Side-chain replacements in a nanobody modelled against a Trifolieae cytochrome P450

A phenylalanine on a strand of the target stands out at this site, with polar strand residues on one side and leucines and isoleucines from helices on the other. The target is a cytochrome P450 from Trifolieae, possibly a single domain of it, and the binder is a nanobody. All structures and outcomes here are computational predictions, and none is measured.

Target sequence: MVHKCNIDAAFSSLNNRVGIGVCIRDEDGAYVLAKYEQFTLLCDVKIGEALGLLSALNWVHDLNLGPVEFELDSKVVVDKFHSNKGDDTELGEIVSHCRRLFFSHYNNSSVEFIRRQANDVAHSLAKAATYVASPQI

Starting nanobody: EVQLVESGGGLVQAGGSLRLSCAASGSVFNILQVGWYRQAPGKQRVVVASIILGEFIQYSNSVKGRFTISRDNAKNTVYLQMNSLKPEDTAVYYCWLKGGDLREYWGQGTQVTVSS

Co-folded model of the target and the binder:
């Protein structure tokens, strides 16, 4: 059984917030679990996409689900993930951590590009996560 | 309950340096981001620098190359080294933390004033 993990990020320019949506489905496409997160980022939407992958890799590892196909609609992040060339950019550093985590903890798993239309649930979660207000103290 | 206490602010001449400290106490299950915001008179509070997931550092363009954020995990303290200070850096600087529950925690702020 191979689970699928869909990941997307959404950016709100109003407050420099990035929402991350992660949705896990079984091999039949049935919902298993979902998660959202939010970060405050300076300037770069691609950083949010890479952080989404990193967040999913950390979270799904804790779930112990066996083989997982990670799917994003960010071609830039997926292409960098599959590249053997590291770089010194902020994006490159995050992707290098994703690669290290992936190759250390996952077997028979993959990271693949998918089109946005196939990523609708993760996208909806990511958009919703940009609207989560900070709790008032 | 998390509490953040800033120190190190003050008055300095342009071109000078200051080091801000933020001591954190209490417990947060997961720390997603720690960092510094600043608020100049009559302006909105804006992010200056942050450490994301304990590893990845970002700076606003206005301070990149002049400010350095760092942390000392043994002391639960985050620092902001501010070099080559300019009058436009004058602001109240706030320590800030975002937890895994998406709650944000703020210090009371420390005044930094840069005179010409």
């Amino acid at each position: 059984m191979v689970h699928k993990c869909n990941i997307d990020a959404a950016f709100s320019s109003l407050n420099n917030r990035v929402g991350i949506g992660v949705c896990i489905r079984d091999e039949d496409g049935a919902y298993v679990l979902a998660k959202y997160e939010q970060f405050t980022l300076l300037c770069d939407v691609k950083i949010g996409e890479a952080l989404g992958l990193l967040s999913a890799l950390n979270w799904v590892h804790d779930l112990n689900l066996g083989p997982v196909e990670f799917e994003l609609d960010s071609k830039v992040v997926v292409d960098k993930f599959h590249s053997n060339k590291g770089d010194d950019t902020e994006l490159g550093e995050i992707v290098s951590h994703c690669r290290r985590l992936f190759f250390s903890h996952y077997n028979n798993s993959s990271v693949e590009f998918i089109r946005r239309q196939a990523n609708d649930v993760a996208h909806s979660l990511a958009k919703a996560a940009t609207y989560v207000a900070s709790p008032q103290i | 309950e998390v509490q953040l206490v800033e120190s190190g602010g003050g008055l300095v001449q342009a071109g000078g340096s200051l080091r801000l400290s933020c001591a954190a106490s209490g417990s947060v299950f997961n720390i997603l981001q720690v960092g510094w915001y600043r608020q100049a008179p009559g302006k909105q509070r804006v992010v200056v620098a942050s450490i994301i997931l304990g590893e990845f550092i970002q700076y606003s363009n206005s301070v990149k190359g002049r400010f350095t954020i760092s942390r000392d995990n043994a002391k639960n303290t985050v620092y902001l080294q501010m070099n080559s200070l300019k009058p436009e850096d004058t602001a109240v600087y706030y320590c800030w933390l975002k937890g895994g529950d998406l709650r944000e925690y703020w210090g009371q702020g420390t005044q930094v004033t840069v005179s010409s």

Numbering is sequential along each chain rather than by an antibody scheme. Initially, binder Gln33, Ile52 and Leu53 surround that phenylalanine, target Phe39. Binder Phe56 lies against the helices, while CDR3 meets the strand around target Gln38. Every replacement is made in the binder and compared with the parent sequence, meaning the best design so far.

(1) With glutamate 55 to valine, in CDR2, predicted affinity for the target increases. A hydrogen bond to target His97 gives way to nonpolar contact with the same residue. Binder Phe56 trades target Leu54, Glu93 and His97 for Leu41, and binder Leu53 reaches target Leu51. Valine may suit this spot because it needs no polar partner and lets its neighbours repack. The variant becomes the parent sequence.

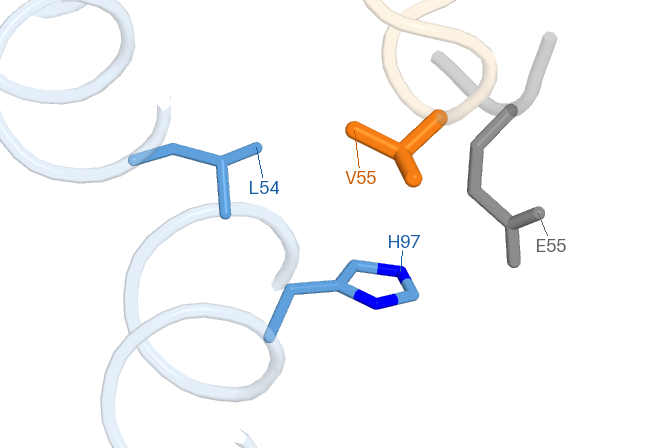
Glutamate 55 to valine near target Leu54 and His97, with the old side chain gray, the new one orange and target residues blue. Here and below, any dashes link polar atoms that lie close in one sampled model; a bond that most other predictions lack is treated as absent in the text.

(2) For glutamine 33 to phenylalanine, isoleucine 52 to phenylalanine and lysine 98 to glutamine, the predicted call is far worse. No reliable binding arrangement emerges. In the parent, Gln33 (CDR1) and Ile52 (CDR2) both touch target Phe39, and Lys98 (CDR3) hydrogen-bonds to target Gln38. Two added rings could crowd Phe39, and Gln33's bond to the target Thr40 backbone is forfeited, but the effects cannot be separated.

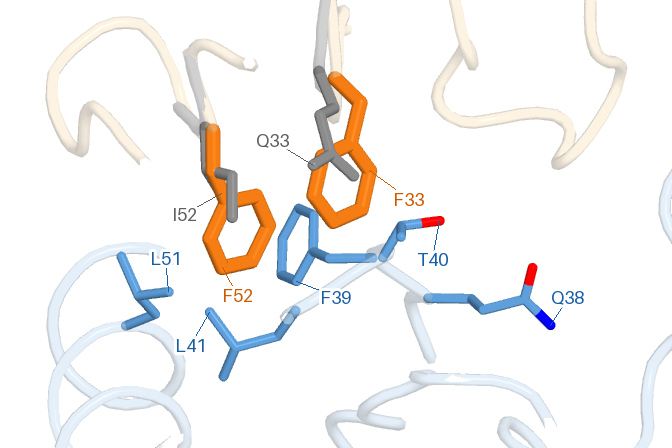
Glutamine 33 and isoleucine 52 to phenylalanine, overlaid on the parent's pose near target Phe39, Thr40 and Leu51.

(3) Leucine 32 to tyrosine, valine 55 to threonine and lysine 98 to histidine are together annotated as strongly affinity-reducing in the prediction. The parent residues contact target Glu37 and Phe39, His97, and Gln38, respectively, whereas the variant cannot be placed with confidence. Added bulk in CDR1, polarity in CDR2 or shorter reach in CDR3 could each contribute.

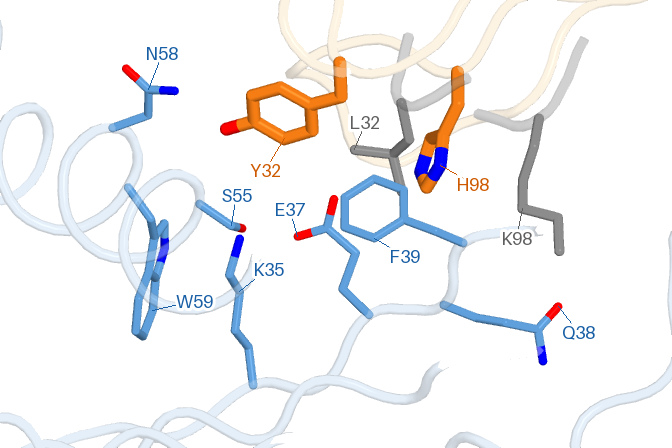
Leucine 32 to tyrosine and lysine 98 to histidine, with target Glu37, Gln38 and Phe39.

(4) For lysine 98 to arginine with aspartate 101 to tyrosine, both in CDR3, we would expect stronger binding than the parent's. Lysine bonded only to target Gln38. Arginine, with more hydrogen-bond donors, engages the Gln38 side chain and backbone as well as Thr40, and rests against Phe39, despite the nearby positive charge of target Arg17. Binder position 101 makes no persistent contact in either form, yet neither replacement can be credited alone. Both are carried forward.

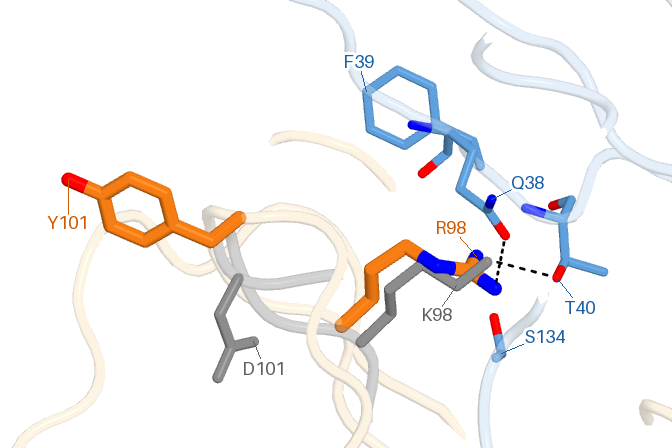
Lysine 98 to arginine and aspartate 101 to tyrosine, with target Gln38, Phe39, Thr40 and Ser134.

(5) Predicted affinity for the phenylalanine 56 to arginine variant goes down sharply, and its position on the target becomes uncertain. The parent's CDR2 ring sits among target Leu41, Cys43, Ile47, Leu51, Glu90 and Ile94. This largely hydrophobic pocket probably accommodates a charge poorly, even with Glu90 nearby.

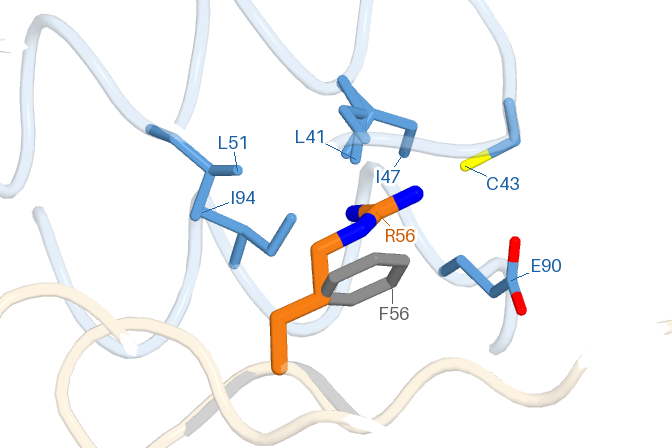
Phenylalanine 56 to arginine, overlaid on the parent's pose among target Leu41, Ile47, Leu51, Glu90 and Ile94.

(6) The valine 55 to threonine variant's computed affinity decreases greatly. Threonine only grazes target His97, and binder Phe56 loses target Leu41. Since the two side chains have similar shapes, the likely cause is a hydroxyl where a methyl packed. This replacement may also account for much of the loss in variant 3.

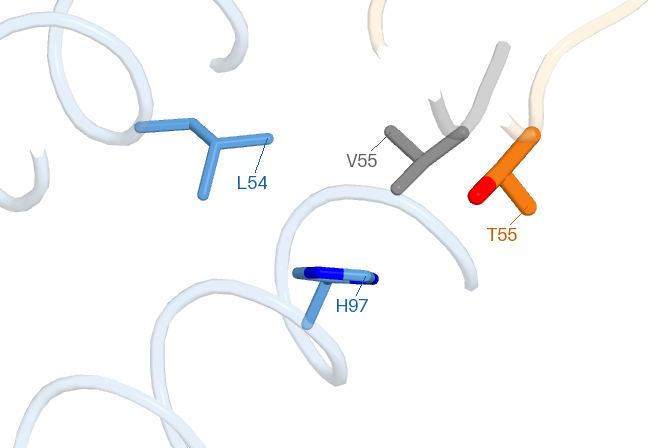
Valine 55 to threonine beside target Leu54 and His97.

(7) Leucine 53 to isoleucine, phenylalanine 56 to glycine and leucine 102 to methionine receive a predicted call of much worse. No credible complex is obtained. Parent Leu53 touches target Phe39, Leu51, Leu54 and Ser55, while Leu102 in CDR3 covers target Tyr36 to Gln38 and Val132. Glycine would leave the Phe56 pocket empty, a plausible cause that is not isolated here.

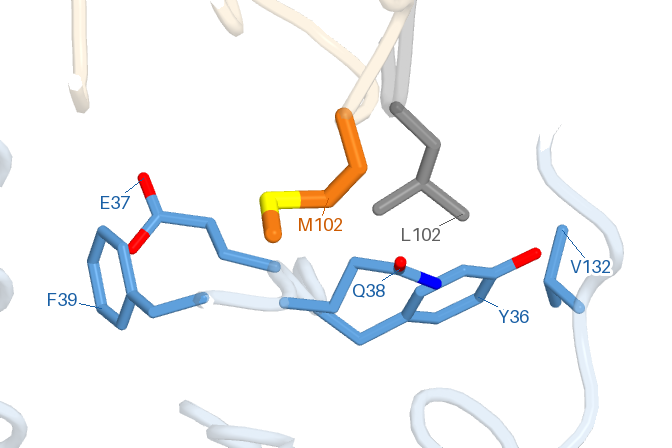
Leucine 102 to methionine, overlaid on the parent's pose near target Tyr36, Glu37, Gln38 and Val132.

(8) The computed annotation for phenylalanine 56 to lysine, tryptophan 96 to asparagine and arginine 98 to glutamine is strongly affinity-reducing. The docking is again unreliable. Besides the pocket ring, the binder gives up Trp96, which lies against target Thr40, and the arginine that bonds to the strand. A charge at position 56 may be sufficient explanation, as in variant 5.

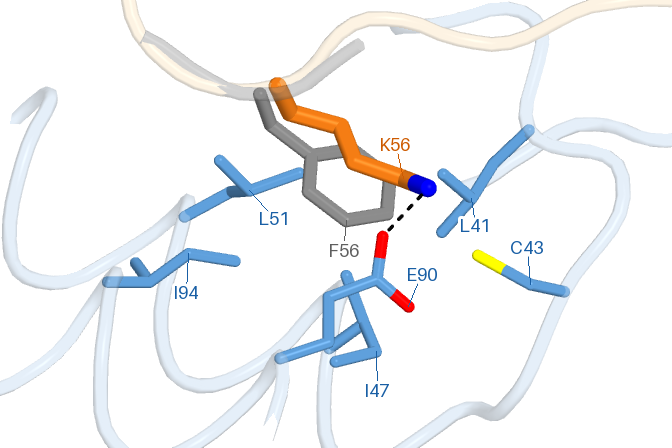
Phenylalanine 56 to lysine among target Leu41, Ile47, Leu51, Glu90 and Ile94.

(9) For glutamine 58 to proline, in CDR2, binding is expected to be far weaker than the parent's. Glutamine hydrogen-bonds to the backbone of target Thr40 and Leu42 and touches Leu41, but the variant has no well-defined placement. Proline cannot donate those bonds and restricts the binder's backbone, either of which may matter in this sequence context.

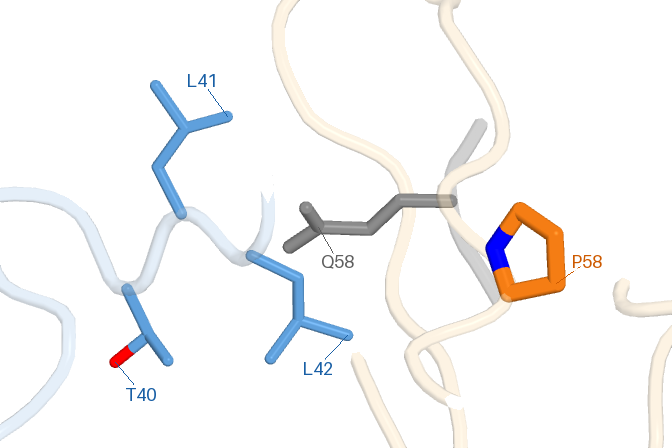
Glutamine 58 to proline, overlaid on the parent's pose beside target Thr40, Leu41 and Leu42.

(10) With leucine 53 to isoleucine and phenylalanine 56 to valine, predicted affinity falls steeply. The binder shifts on the target. Ile53 leaves target Phe39 and Leu51 and now touches Leu54, Ile94 and His97, while Val56 reaches only Glu90, Glu93 and Ile94. Binder Tyr101 gains target Lys35 and Glu37, but Gln58 loses its bond to Thr40. Valine may be too small for the pocket, although the change at 53 could share responsibility.

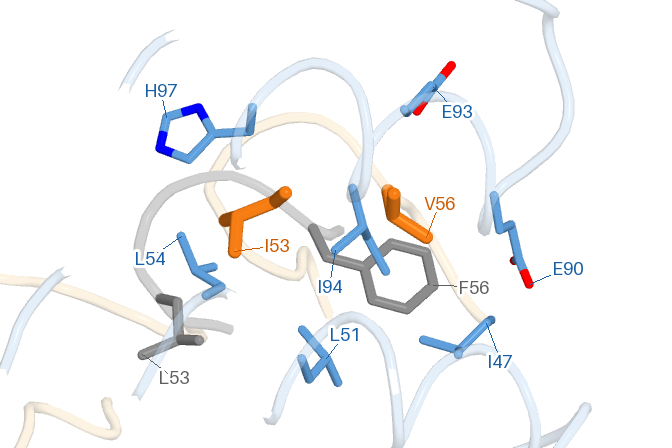
Leucine 53 to isoleucine and phenylalanine 56 to valine, with target Leu51, Leu54, Glu90, Ile94 and His97.

(11) The tryptophan 96 to glutamate variant's predicted affinity is roughly maintained. Contact with target Thr40 disappears, as does the bond from binder Arg98 to the target Gln38 backbone. Both interactions therefore appear dispensable. The parent sequence is kept.

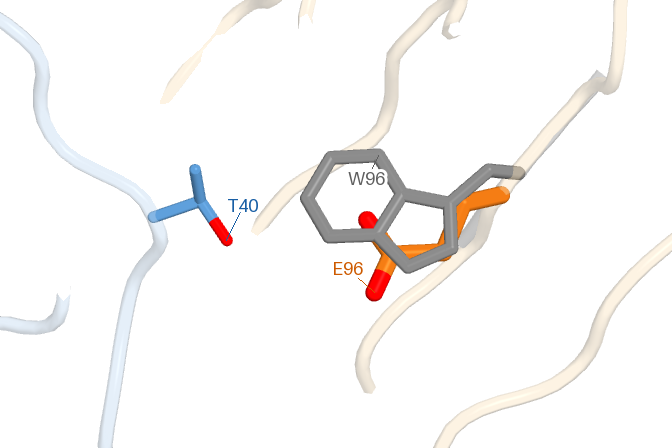
Tryptophan 96 to glutamate near target Thr40.

(12) For serine 50 to leucine, isoleucine 52 to phenylalanine and glutamine 58 to tyrosine, the modelled call is far worse. No dependable pose results. In the parent's CDR2, Ser50 skims target Thr40, Ile52 fits against Phe39 and Leu51, and Gln58 bonds to the target backbone. All three replacements add bulk, suggesting crowding. Phe52 also appears in variant 2, but never alone.

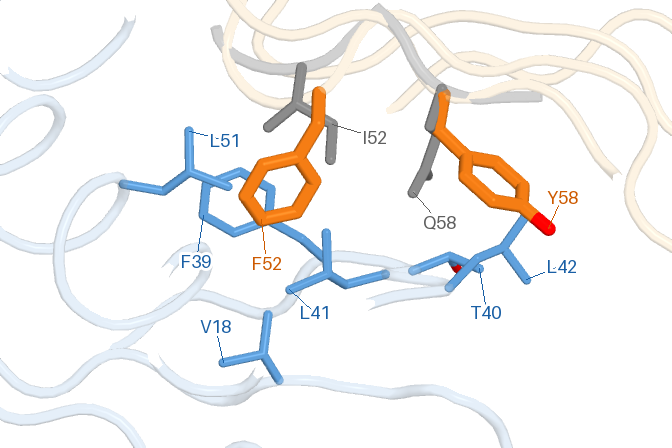
Isoleucine 52 to phenylalanine and glutamine 58 to tyrosine, overlaid on the parent's pose near target Phe39 to Leu42 and Leu51.

(13) Arginine 98 to threonine is annotated as approximately affinity-neutral in the prediction. Threonine has no lasting target contact, so the bonds to target Gln38 and Thr40 are lost. Relief of repulsion from target Arg17 may offset this, or the bonds may contribute little. The result cautions against attributing variant 4's gain to arginine. The parent sequence stands.

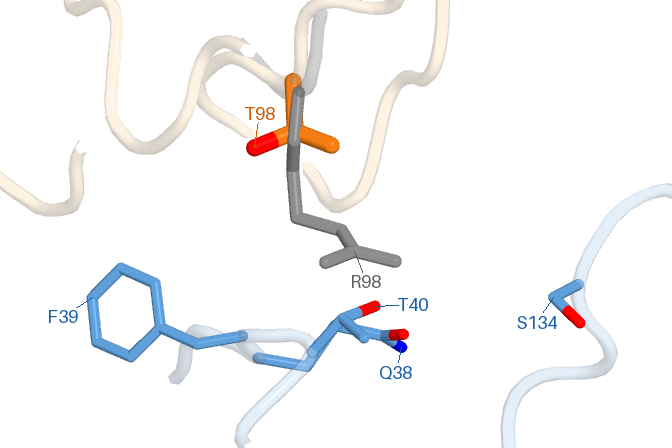
Arginine 98 to threonine near target Gln38, Phe39 and Thr40.

(14) For valine 55 to glutamate with arginine 98 to lysine, we would expect weaker binding than the parent's. Both restore starting residues. Lys98 keeps a bond to target Gln38 but none to Thr40, and Glu55 bonds to target His97 again. Binder Phe56 moves from target Leu41 and Ile47 toward Leu54, Glu93 and His97, and binder Leu53 loses target Ser55.

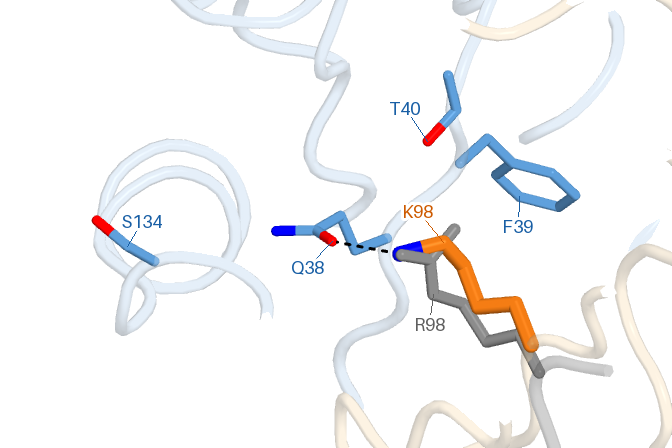
Arginine 98 to lysine near target Gln38, Phe39 and Thr40.

(15) Predicted affinity for valine 55 to glutamate alone goes down. The hydrogen bond to target His97 replaces valine's packing, and binder Leu53 and Phe56 change contacts just as in variant 14, so that rearrangement does not require lysine. Both polar residues tried at 55 cost Phe56 its contact with target Leu41, suggesting that valine helps seat the ring.

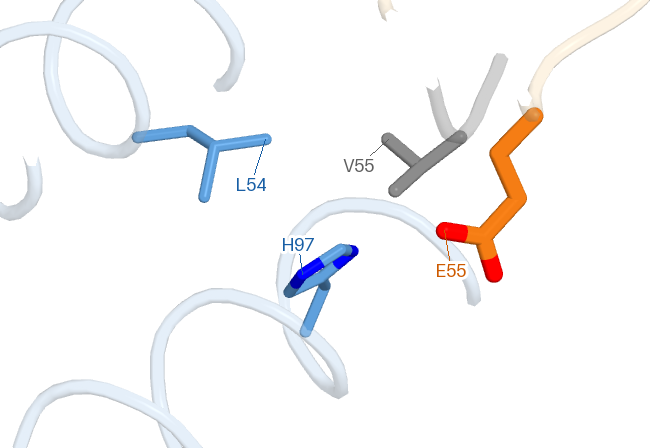
Valine 55 to glutamate beside target Leu54 and His97.

(16) With valine 28 to isoleucine, leucine 32 to serine and glutamine 58 to proline, modelled affinity increases. In CDR1, position 28 has no stable contact before or after, and Ser32 only brushes target Glu37 and Phe39, where leucine packed. Pro58 retains target Leu41 without glutamine's backbone bonds. Binder Ile52 gains Leu41, while framework Val47 loses target Leu42. Proline alone was strongly unfavourable in variant 9, so one or both CDR1 replacements apparently change its effect, though the contacts do not show how. All three enter the parent sequence.

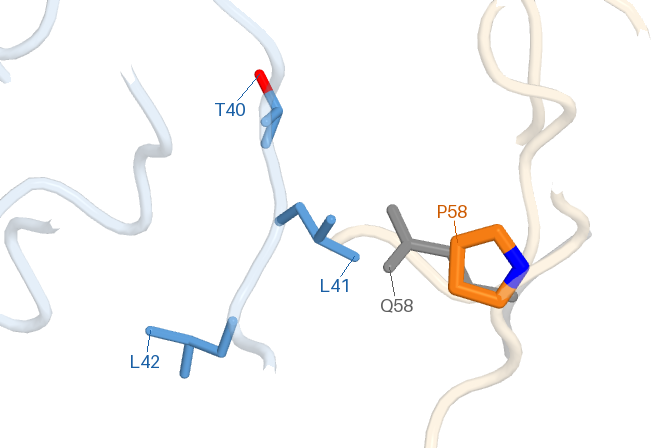
Glutamine 58 to proline beside target Thr40, Leu41 and Leu42.

(17) Valine 55 to phenylalanine with phenylalanine 56 to serine draws a predicted call of much worse. The parent's packing against target His97 and within the pocket gives way to an uncertain placement. Serine probably cannot fill the pocket, and a ring one position earlier does not appear to compensate.

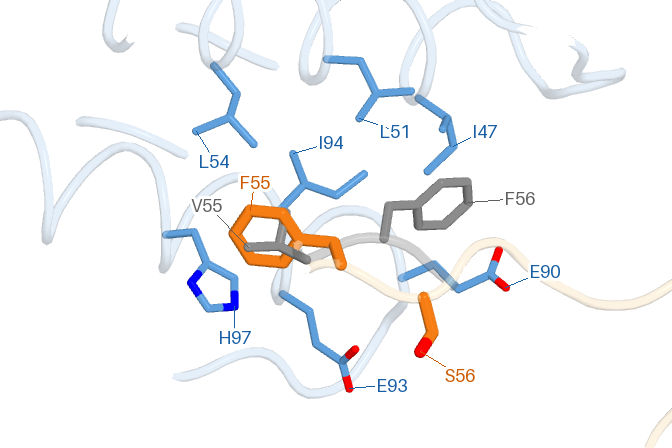
Valine 55 to phenylalanine and phenylalanine 56 to serine, overlaid on the parent's pose near target Ile47, Leu51, Ile94 and His97.

The best design overall is variant 16, carrying Ile28, Ser32, Val55, Pro58, Arg98 and Tyr101. It is predicted to bind far better than the starting nanobody, with moderate confidence in the interface.

Final nanobody: EVQLVESGGGLVQAGGSLRLSCAASGSIFNISQVGWYRQAPGKQRVVVASIILGVFIPYSNSVKGRFTISRDNAKNTVYLQMNSLKPEDTAVYYCWLRGGYLREYWGQGTQVTVSS

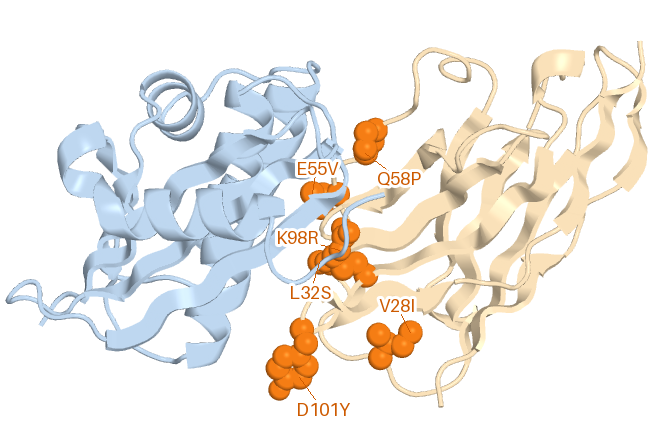
The final complex, with the target pale blue, the binder pale orange and side chains that differ from the start as orange spheres.

For this target, the predictions favour a hydrophobic CDR2. Binder Phe56 occupies the pocket of target Leu41, Ile47, Leu51, Glu90 and Ile94, and every variant with a charged or smaller residue there fares far worse, although only arginine is tested alone. Against target His97, valine at binder position 55 is preferred to glutamate or threonine, even at the cost of a hydrogen bond. Around target Phe39, the predictions favour keeping binder Gln33 and the aliphatic Ile52 and Leu53, and combinations that add bulk there are best avoided. CDR3 meets the target strand through Arg98 and Leu102, but positions 96 and 98 each tolerate a very different side chain. Proline at 58 is favoured only in the company of the CDR1 replacements Ile28 and Ser32.